# Reshaping a nanobody's interface with a histidine kinase

The surface this nanobody covers has two neighboring parts: a helical face that mixes charged and hydrophobic side chains, and a patch of strands with an acidic loop. It belongs to a signal-transducing histidine kinase, and the sequence may represent just one domain. Every structure and binding outcome here is computed, not measured.

Target sequence: MEDKYFYRKIIDEIPLPVYVFQDGDLMFFNQAFVEYSRYNRDELKGVNFLDLIHPAYRDTLVAQTRLALSGQHKNLPPEPEIQVLRKNGEARWVRISPRIIEYNGQPAVLGVVADVTEYKHS

Starting nanobody: QVQLVESGGGLVQAGGSLRLSCAASRSISGIVLMGWYRQAPGKQRELVADILRNGNTDYADSVKGRFTIARDNAKNTAYLQMNSLKPEDTAVYYCNAFTYRDITRGLWGQGTQVTVSS

Predicted complex (target, then binder):
């Protein structure tokens, strides 16, 4: 009943994009992430995670990840808002909810994405 | 195959100064963040200072006013000037760097010993 196949099915039914990245690699992504990004699954296996982030926010993401890894959470926004890029280059505002997790004995980032573009002025 | 190489560690009397350097063994484009951590025996590794490629710096409270970090982006090199050294600054100092490819694990040097005697 509580096998790993069942939990994977639950995660793929979540309507928000879910991801895990470790360094530049996407270690996991659900079906909603595939659909939101406008890439197919094979393409996502080949991209650097930061290629999905608008260039103006890439250095910020690196700095925020370092602060989270060092335990300095009080200096971090709890749900940062950044711009991401879909395959066609369309920029979207997202709110992310990141957590540091362990993957293969090393730090990784688990996140959930909410599109907030319509709450931003044009 | 890319490694960070620290230099400038050693033995110094309390009140003295040391300057640490950290350079990539080969050129690394896209180093976003370079920094220094330290680990004393029996303690956890702690952030000392880091610097973004835009020049923004961050320091541990214990070293503010005594240590200064700088970087040369063209050479992918960071420098840590350590003044007014105290015995509690004794530790192995590790250089690290974060890039767009090495975001969560980062790149780490092998460490250089700094020993401050009274």

Residues are numbered sequentially along each chain, without an antibody numbering scheme. On the target, the helical face carries D59, V62, A63 and R66, while F21 lies on a strand close to loop residue D23. The nanobody's CDR1 and CDR2 meet the helix, and CDR3 spans both regions.

A script picks the edits. Each mutant is built from and compared with the incumbent, the best design so far, which is initially the starting nanobody.

## Mutant 1: F98Q and I103R

With F98Q and I103R together in CDR3, predicted binding is much weaker, and both edits are dropped. In the incumbent, F98 lies against target R66, and I103 nestles among target F21, D23, L50, V62 and T65. The mutant has no reliable pose. Putting a charge into the largely hydrophobic site around I103 is plausibly costly, but the effect of losing the F98 ring cannot be separated out.

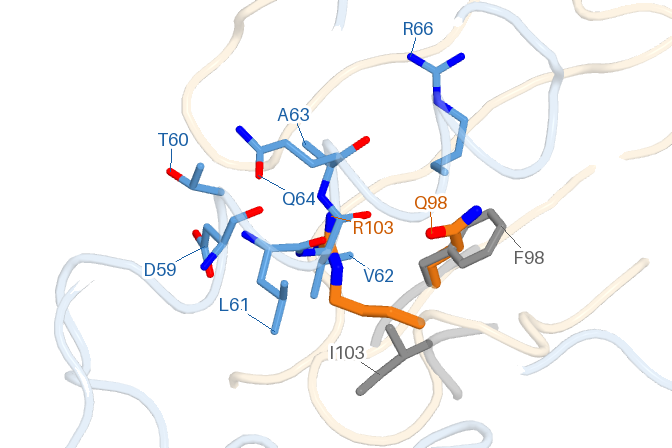
F98Q and I103R are overlaid on the incumbent's pose near target V62, A63 and R66, with old side chains gray, new ones orange and target residues blue. Only one of the repeated predictions is pictured each time, with dashes for its possible hydrogen bonds; a bond that most other predictions lack is treated as absent in the text.

## Mutant 2: R101W and T104Y

The CDR3 pair R101W and T104Y is expected to reduce affinity sharply, so the incumbent stays. Binder R101 makes a backbone-to-backbone hydrogen bond with target G24. Binder T104 touches target F21 and hydrogen bonds to D23 and the P107 backbone. Two bulky rings may crowd this close approach, though the mutant cannot be placed well enough to tell.

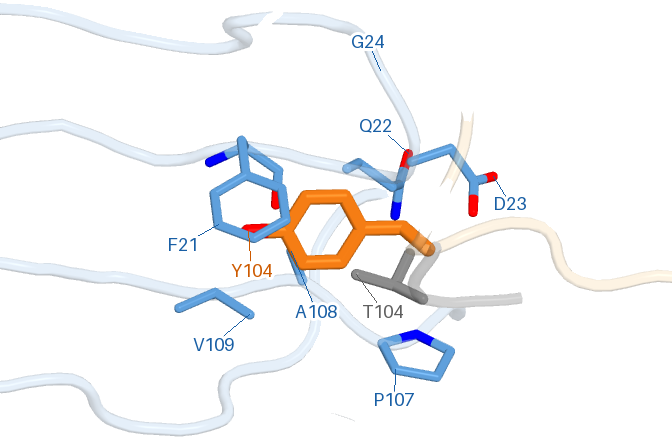
T104Y is overlaid on the incumbent's pose beside target F21, D23 and P107.

## Mutant 3: Y100N and R101K

Combining Y100N with R101K leaves predicted binding far weaker, and neither is kept. Binder Y100 rests on target L50, R58 and V62 and hydrogen bonds to D59. Asparagine has much less reach, whereas lysine could in principle preserve the backbone bond at 101. That makes Y100N the likelier cause, but neither edit is tested alone and no dependable pose emerges.

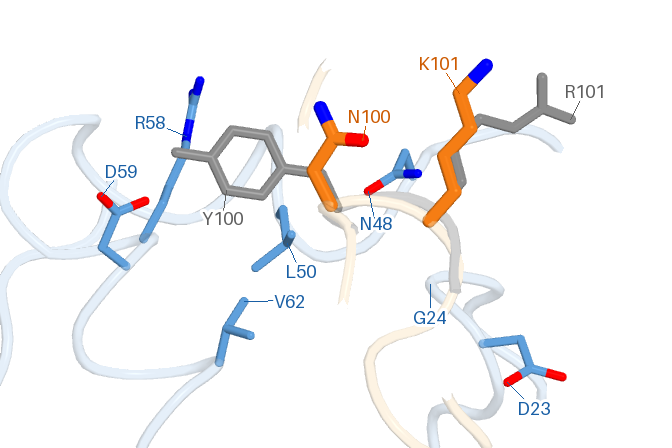
Y100N and R101K appear with target G24, L50, R58, D59 and V62.

## Mutant 4: V32L

V32L, in CDR1, brings a large drop in predicted affinity and is set aside. The original valine sits against D59 and V62 on the target helix. Leucine is also hydrophobic but is longer and branches farther from the backbone. It yields no convincing pose, suggesting a spot with little spare room.

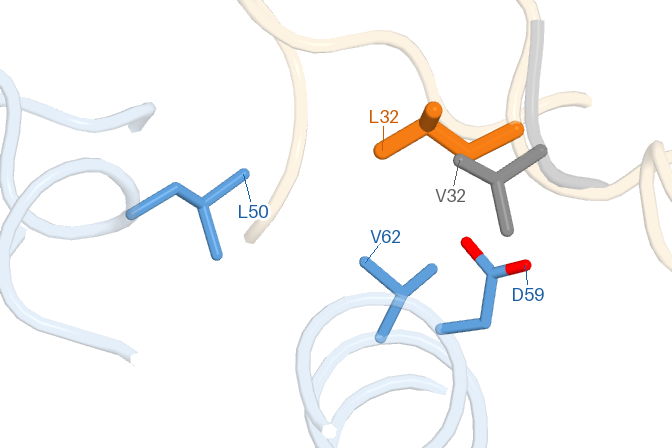
V32L is shown near target L50, D59 and V62.

## Mutant 5: L33V and Y100R

Predicted binding is stronger with L33V and Y100R, and this mutant becomes the incumbent. In CDR1, L33 touched target R66, and the smaller valine touches both R66 and A63. In CDR3, R100 keeps tyrosine's packing against target L50 and R58 and replaces its hydrogen bond to D59 with a salt bridge. The contact with V62 and a backbone hydrogen bond to target N48 disappear, while binder F98 gains contact with target L69.

Arginine offers a long stem for packing and a positive tip for D59, although it also brings like charge near target R58. Either edit, or both, could account for the gain.

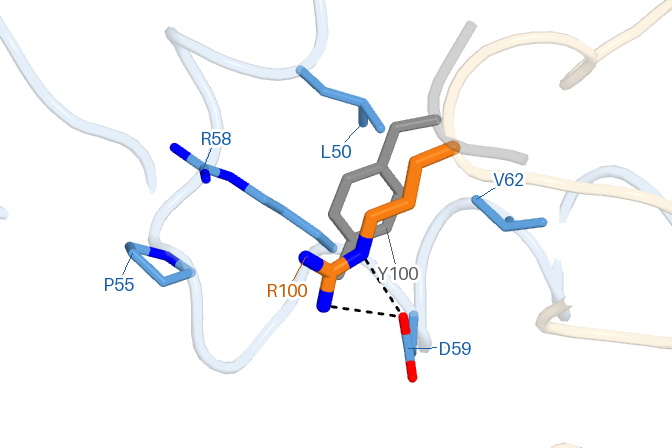
Y100R is shown among target L50, P55, R58, D59 and V62.

## Mutant 6: I103L

I103L is expected to reduce affinity and is not carried forward. Leucine retains the binder's contacts with target F21, D23, L50 and V62, including the backbone hydrogen bond to D23, but no longer reaches T65. Since the two side chains are isomers, isoleucine's branching probably fits the site better.

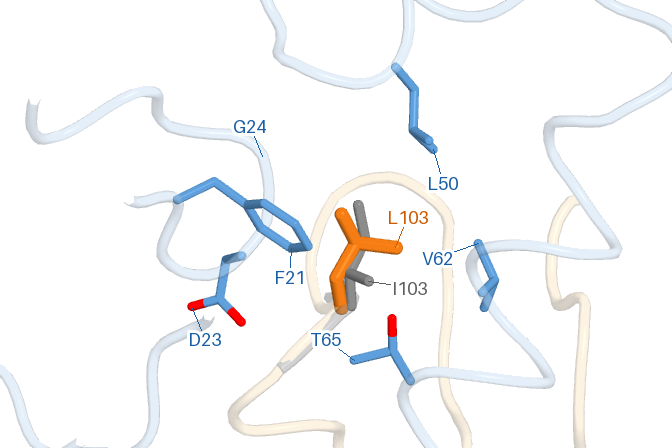
I103L is shown among target F21, D23, L50, V62 and T65.

## Mutant 7: V33A and R53I

When V33A is paired with R53I, predicted binding is weaker, and the incumbent stands. Alanine at 33 keeps contact with target R66 but loses A63. In CDR2, isoleucine only grazes target D59, where R53 formed a salt bridge.

The changes spread. Binder R100 loses its own bridge to D59, V32 loses contact with it, and I103 loses its backbone bond to target D23. New hydrogen bonds, including binder N54 to D59 and N96 to R66, apparently do not compensate. Weaker charge pairing is a plausible cause, though V33A may contribute.

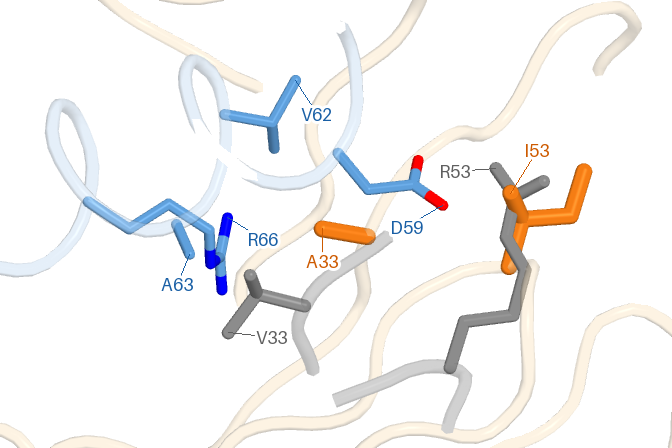
V33A and R53I appear beside target D59, V62, A63 and R66.

## Mutant 8: D50H and L52N

The CDR2 edits D50H and L52N weaken predicted binding considerably and are discarded. Histidine still lies against target R66 but lacks aspartate's salt bridge. Asparagine hardly reaches target A63, which leucine covered. The binder picks up contacts with target L67 and S70, while F98 leaves target L69 and T104 leaves target F21 and P107. Losing both a charge pair and a hydrophobic contact may shift the whole interface.

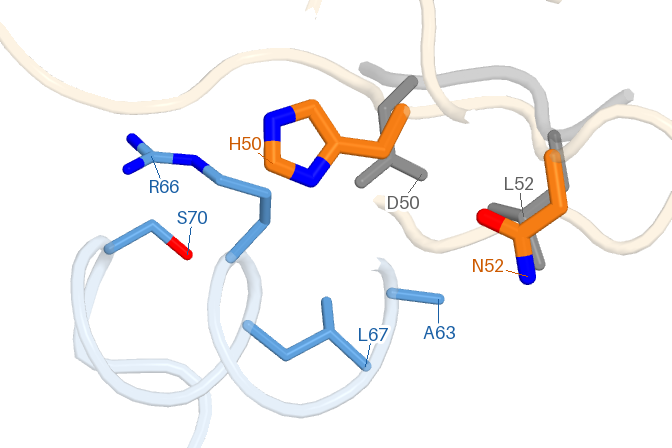
D50H and L52N are shown with target A63, R66, L67 and S70.

## Mutant 9: F98M

For F98M, predicted binding is weaker, so phenylalanine stays. The ring touches target R66 and L69, whereas methionine reaches only R66. Binder R100 also loses its salt bridge to target D59, although N96 gains a hydrogen bond to R66 and T104 gains contact with target Q22. A broad, rigid ring may brace CDR3 against the helix better than a flexible chain.

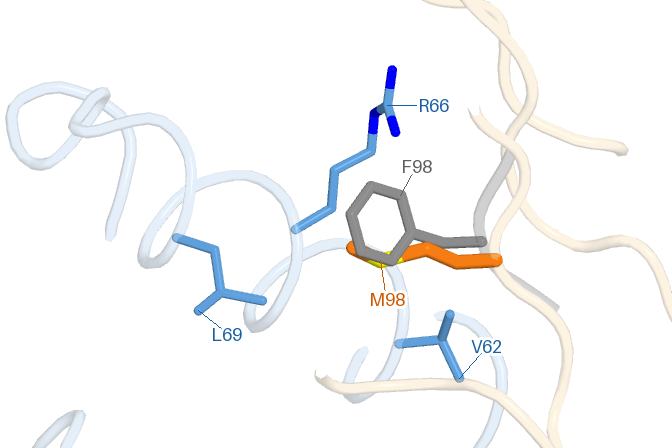
F98M is shown beside target V62, R66 and L69.

## Mutant 10: T104L

On its own, T104L is expected to reduce affinity greatly, and it is rejected. In this incumbent, T104 fits against target F21 and A108 and hydrogen bonds to D23 and the P107 backbone. Leucine adds bulk and removes the hydroxyl. Either change could matter, and there is no trustworthy pose to distinguish them.

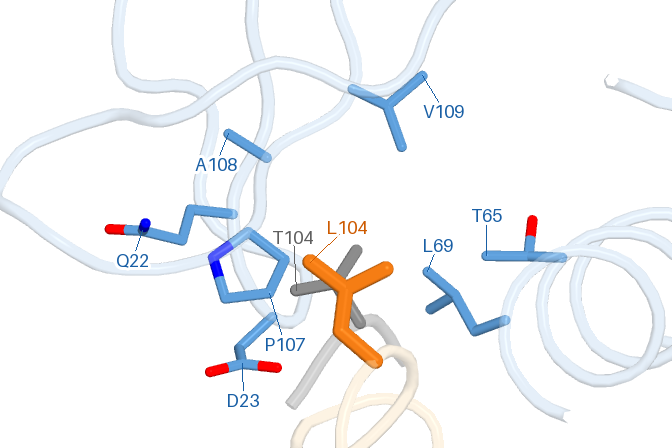
T104L appears near target D23, P107, A108 and V109.

## Mutant 11: V33L and T104L

V33L with T104L also makes predicted binding much weaker, leaving the incumbent in place. The first edit restores the starting leucine where valine touches target A63 and R66, and the second again removes the hydroxyl near target D23. No reliable pose results. Because T104L alone is so damaging in the predictions, this says little about position 33.

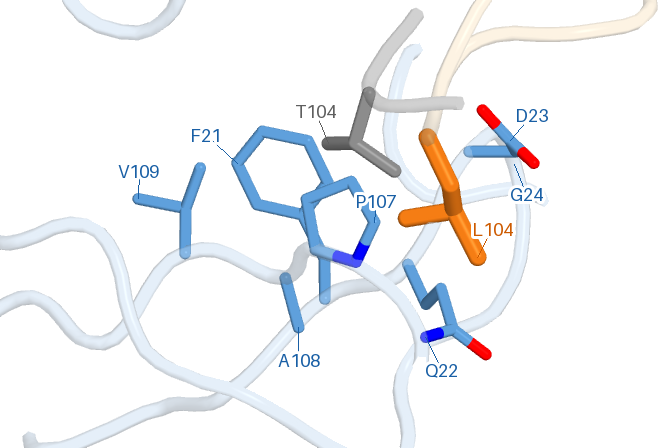
T104L is overlaid on the incumbent's pose near target F21, D23, P107 and A108.

## Mutant 12: R53A

Predicted affinity falls with R53A, and arginine is retained. Alanine gives up the salt bridge to target D59 and makes no consistent target contact. Binder R100 is no longer close to the like charge of target R58, but any relief seems insufficient. This single edit supports the inference from mutant 7 that pairing R53 with D59 is useful.

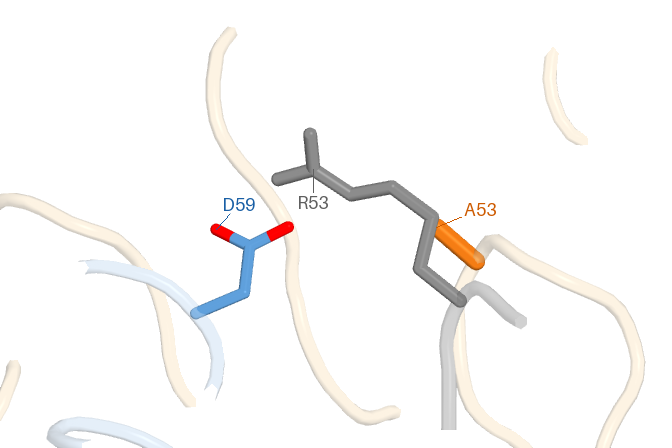
R53A is shown with target D59.

## Mutant 13: R100I and T104L

Together, R100I and T104L give far weaker predicted binding, and neither survives. Isoleucine cannot make the salt bridge that binder R100 forms with target D59, and leucine again replaces the threonine beside target D23. The mutant has no credible pose, but T104L alone has that effect, so the cost of R100I is unknown.

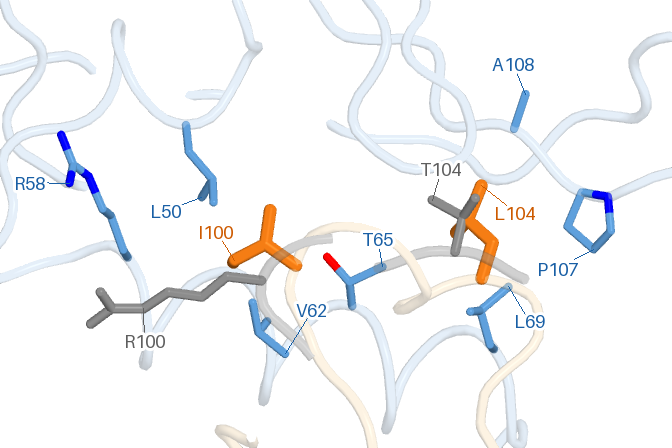
R100I and T104L appear with target L50, R58, V62, P107 and A108.

## Mutant 14: T99P

T99P is expected to reduce affinity steeply and is left behind. Binder T99 only brushes target V62, so direct contacts do not explain the result or the lack of a dependable pose. Proline restricts the backbone and removes its amide hydrogen, which may distort CDR3 between the contacts made by F98 and R100.

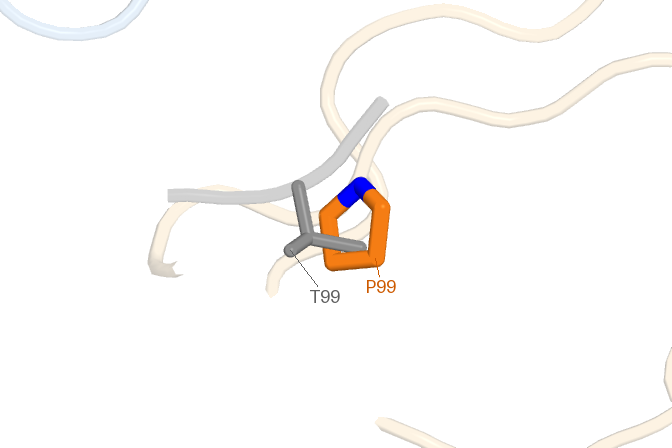
T99P is shown with no target residue close enough to be drawn.

## Mutant 15: T104S

With T104S, predicted binding is much weaker, and the incumbent holds. Serine keeps a hydroxyl that could bond near target D23 and P107, yet the mutant cannot be placed with confidence. Threonine's extra methyl may pack against the target or orient the hydroxyl. Taken with T104L, this suggests that the site needs threonine's particular combination of shape and polarity.

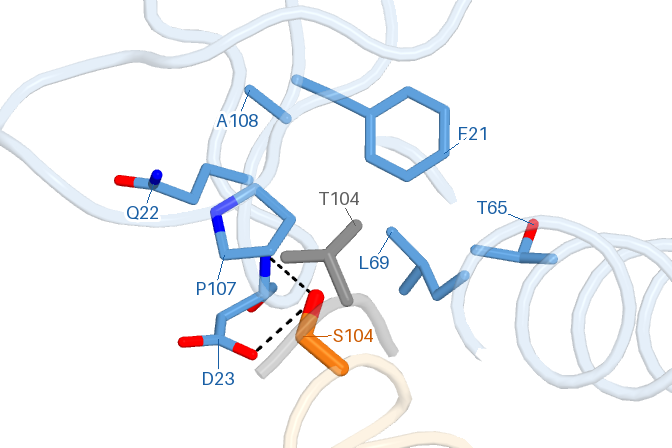
T104S is shown near target F21, D23, P107 and A108.

## Mutant 16: V33T

V33T is expected to enhance affinity, and the mutant becomes the incumbent. Threonine keeps valine's contact with target R66 but loses A63, so the contacts do not explain the gain. A similarly shaped, more polar side chain may suit the charged surroundings, although no new hydrogen bond is evident. Touching A63 from this position appears dispensable.

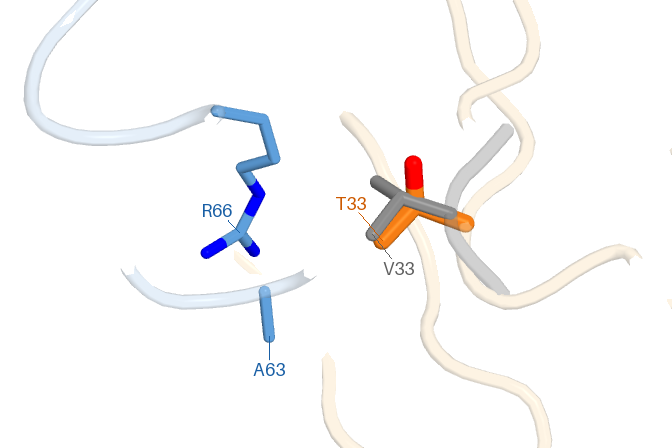
V33T is shown beside target A63 and R66.

## The best design

Mutant 16 is the best overall, differing from the start by L33T and Y100R. Its predicted binding is much stronger than the starting nanobody's, with moderate confidence in the modelled interface. Framework residues Y37 and L47 also contact target S70 and Q72, respectively.

Final nanobody: QVQLVESGGGLVQAGGSLRLSCAASRSISGIVTMGWYRQAPGKQRELVADILRNGNTDYADSVKGRFTIARDNAKNTAYLQMNSLKPEDTAVYYCNAFTRRDITRGLWGQGTQVTVSS

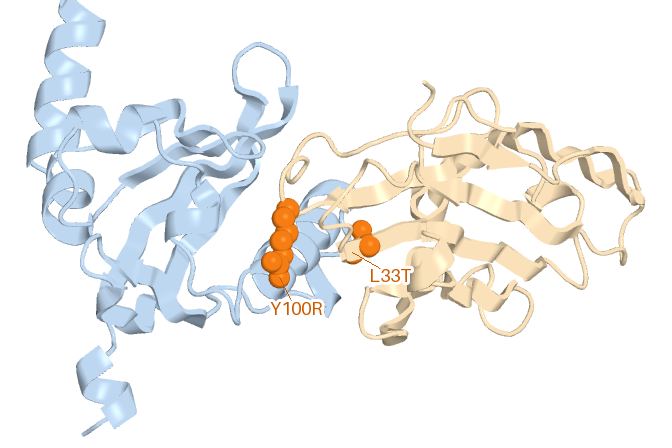
The whole final complex shows the target in pale blue and the binder in pale orange, with side chains that differ from the start as orange spheres.

## What this target wants from a binder

Along the helix, the predictions favor complementary charges. Binder R53 and R100 pair with target D59, while binder D50 and D58 pair with target R66. Support varies: R53 is tested alone, R100 and D50 only alongside other edits, and D58 not at all. Around these pairs, the favored side chains are a compact valine at 32, threonine at 33 and an aromatic ring at 98 spanning target R66 and L69. L52 covers target A63.

Toward the strands, the predictions favor an exact fit. Binder I103 fills the hydrophobic site formed by target F21, L50, V62 and T65, and T104 hydrogen bonds to target D23 and the P107 backbone. Binder R105, never varied, adds a salt bridge to D23.

The predictions argue against removing the charge pairs, enlarging position 32 or putting proline at 99. They also caution against swaps that look conservative: V32L, I103L and T104S each weaken predicted binding on their own.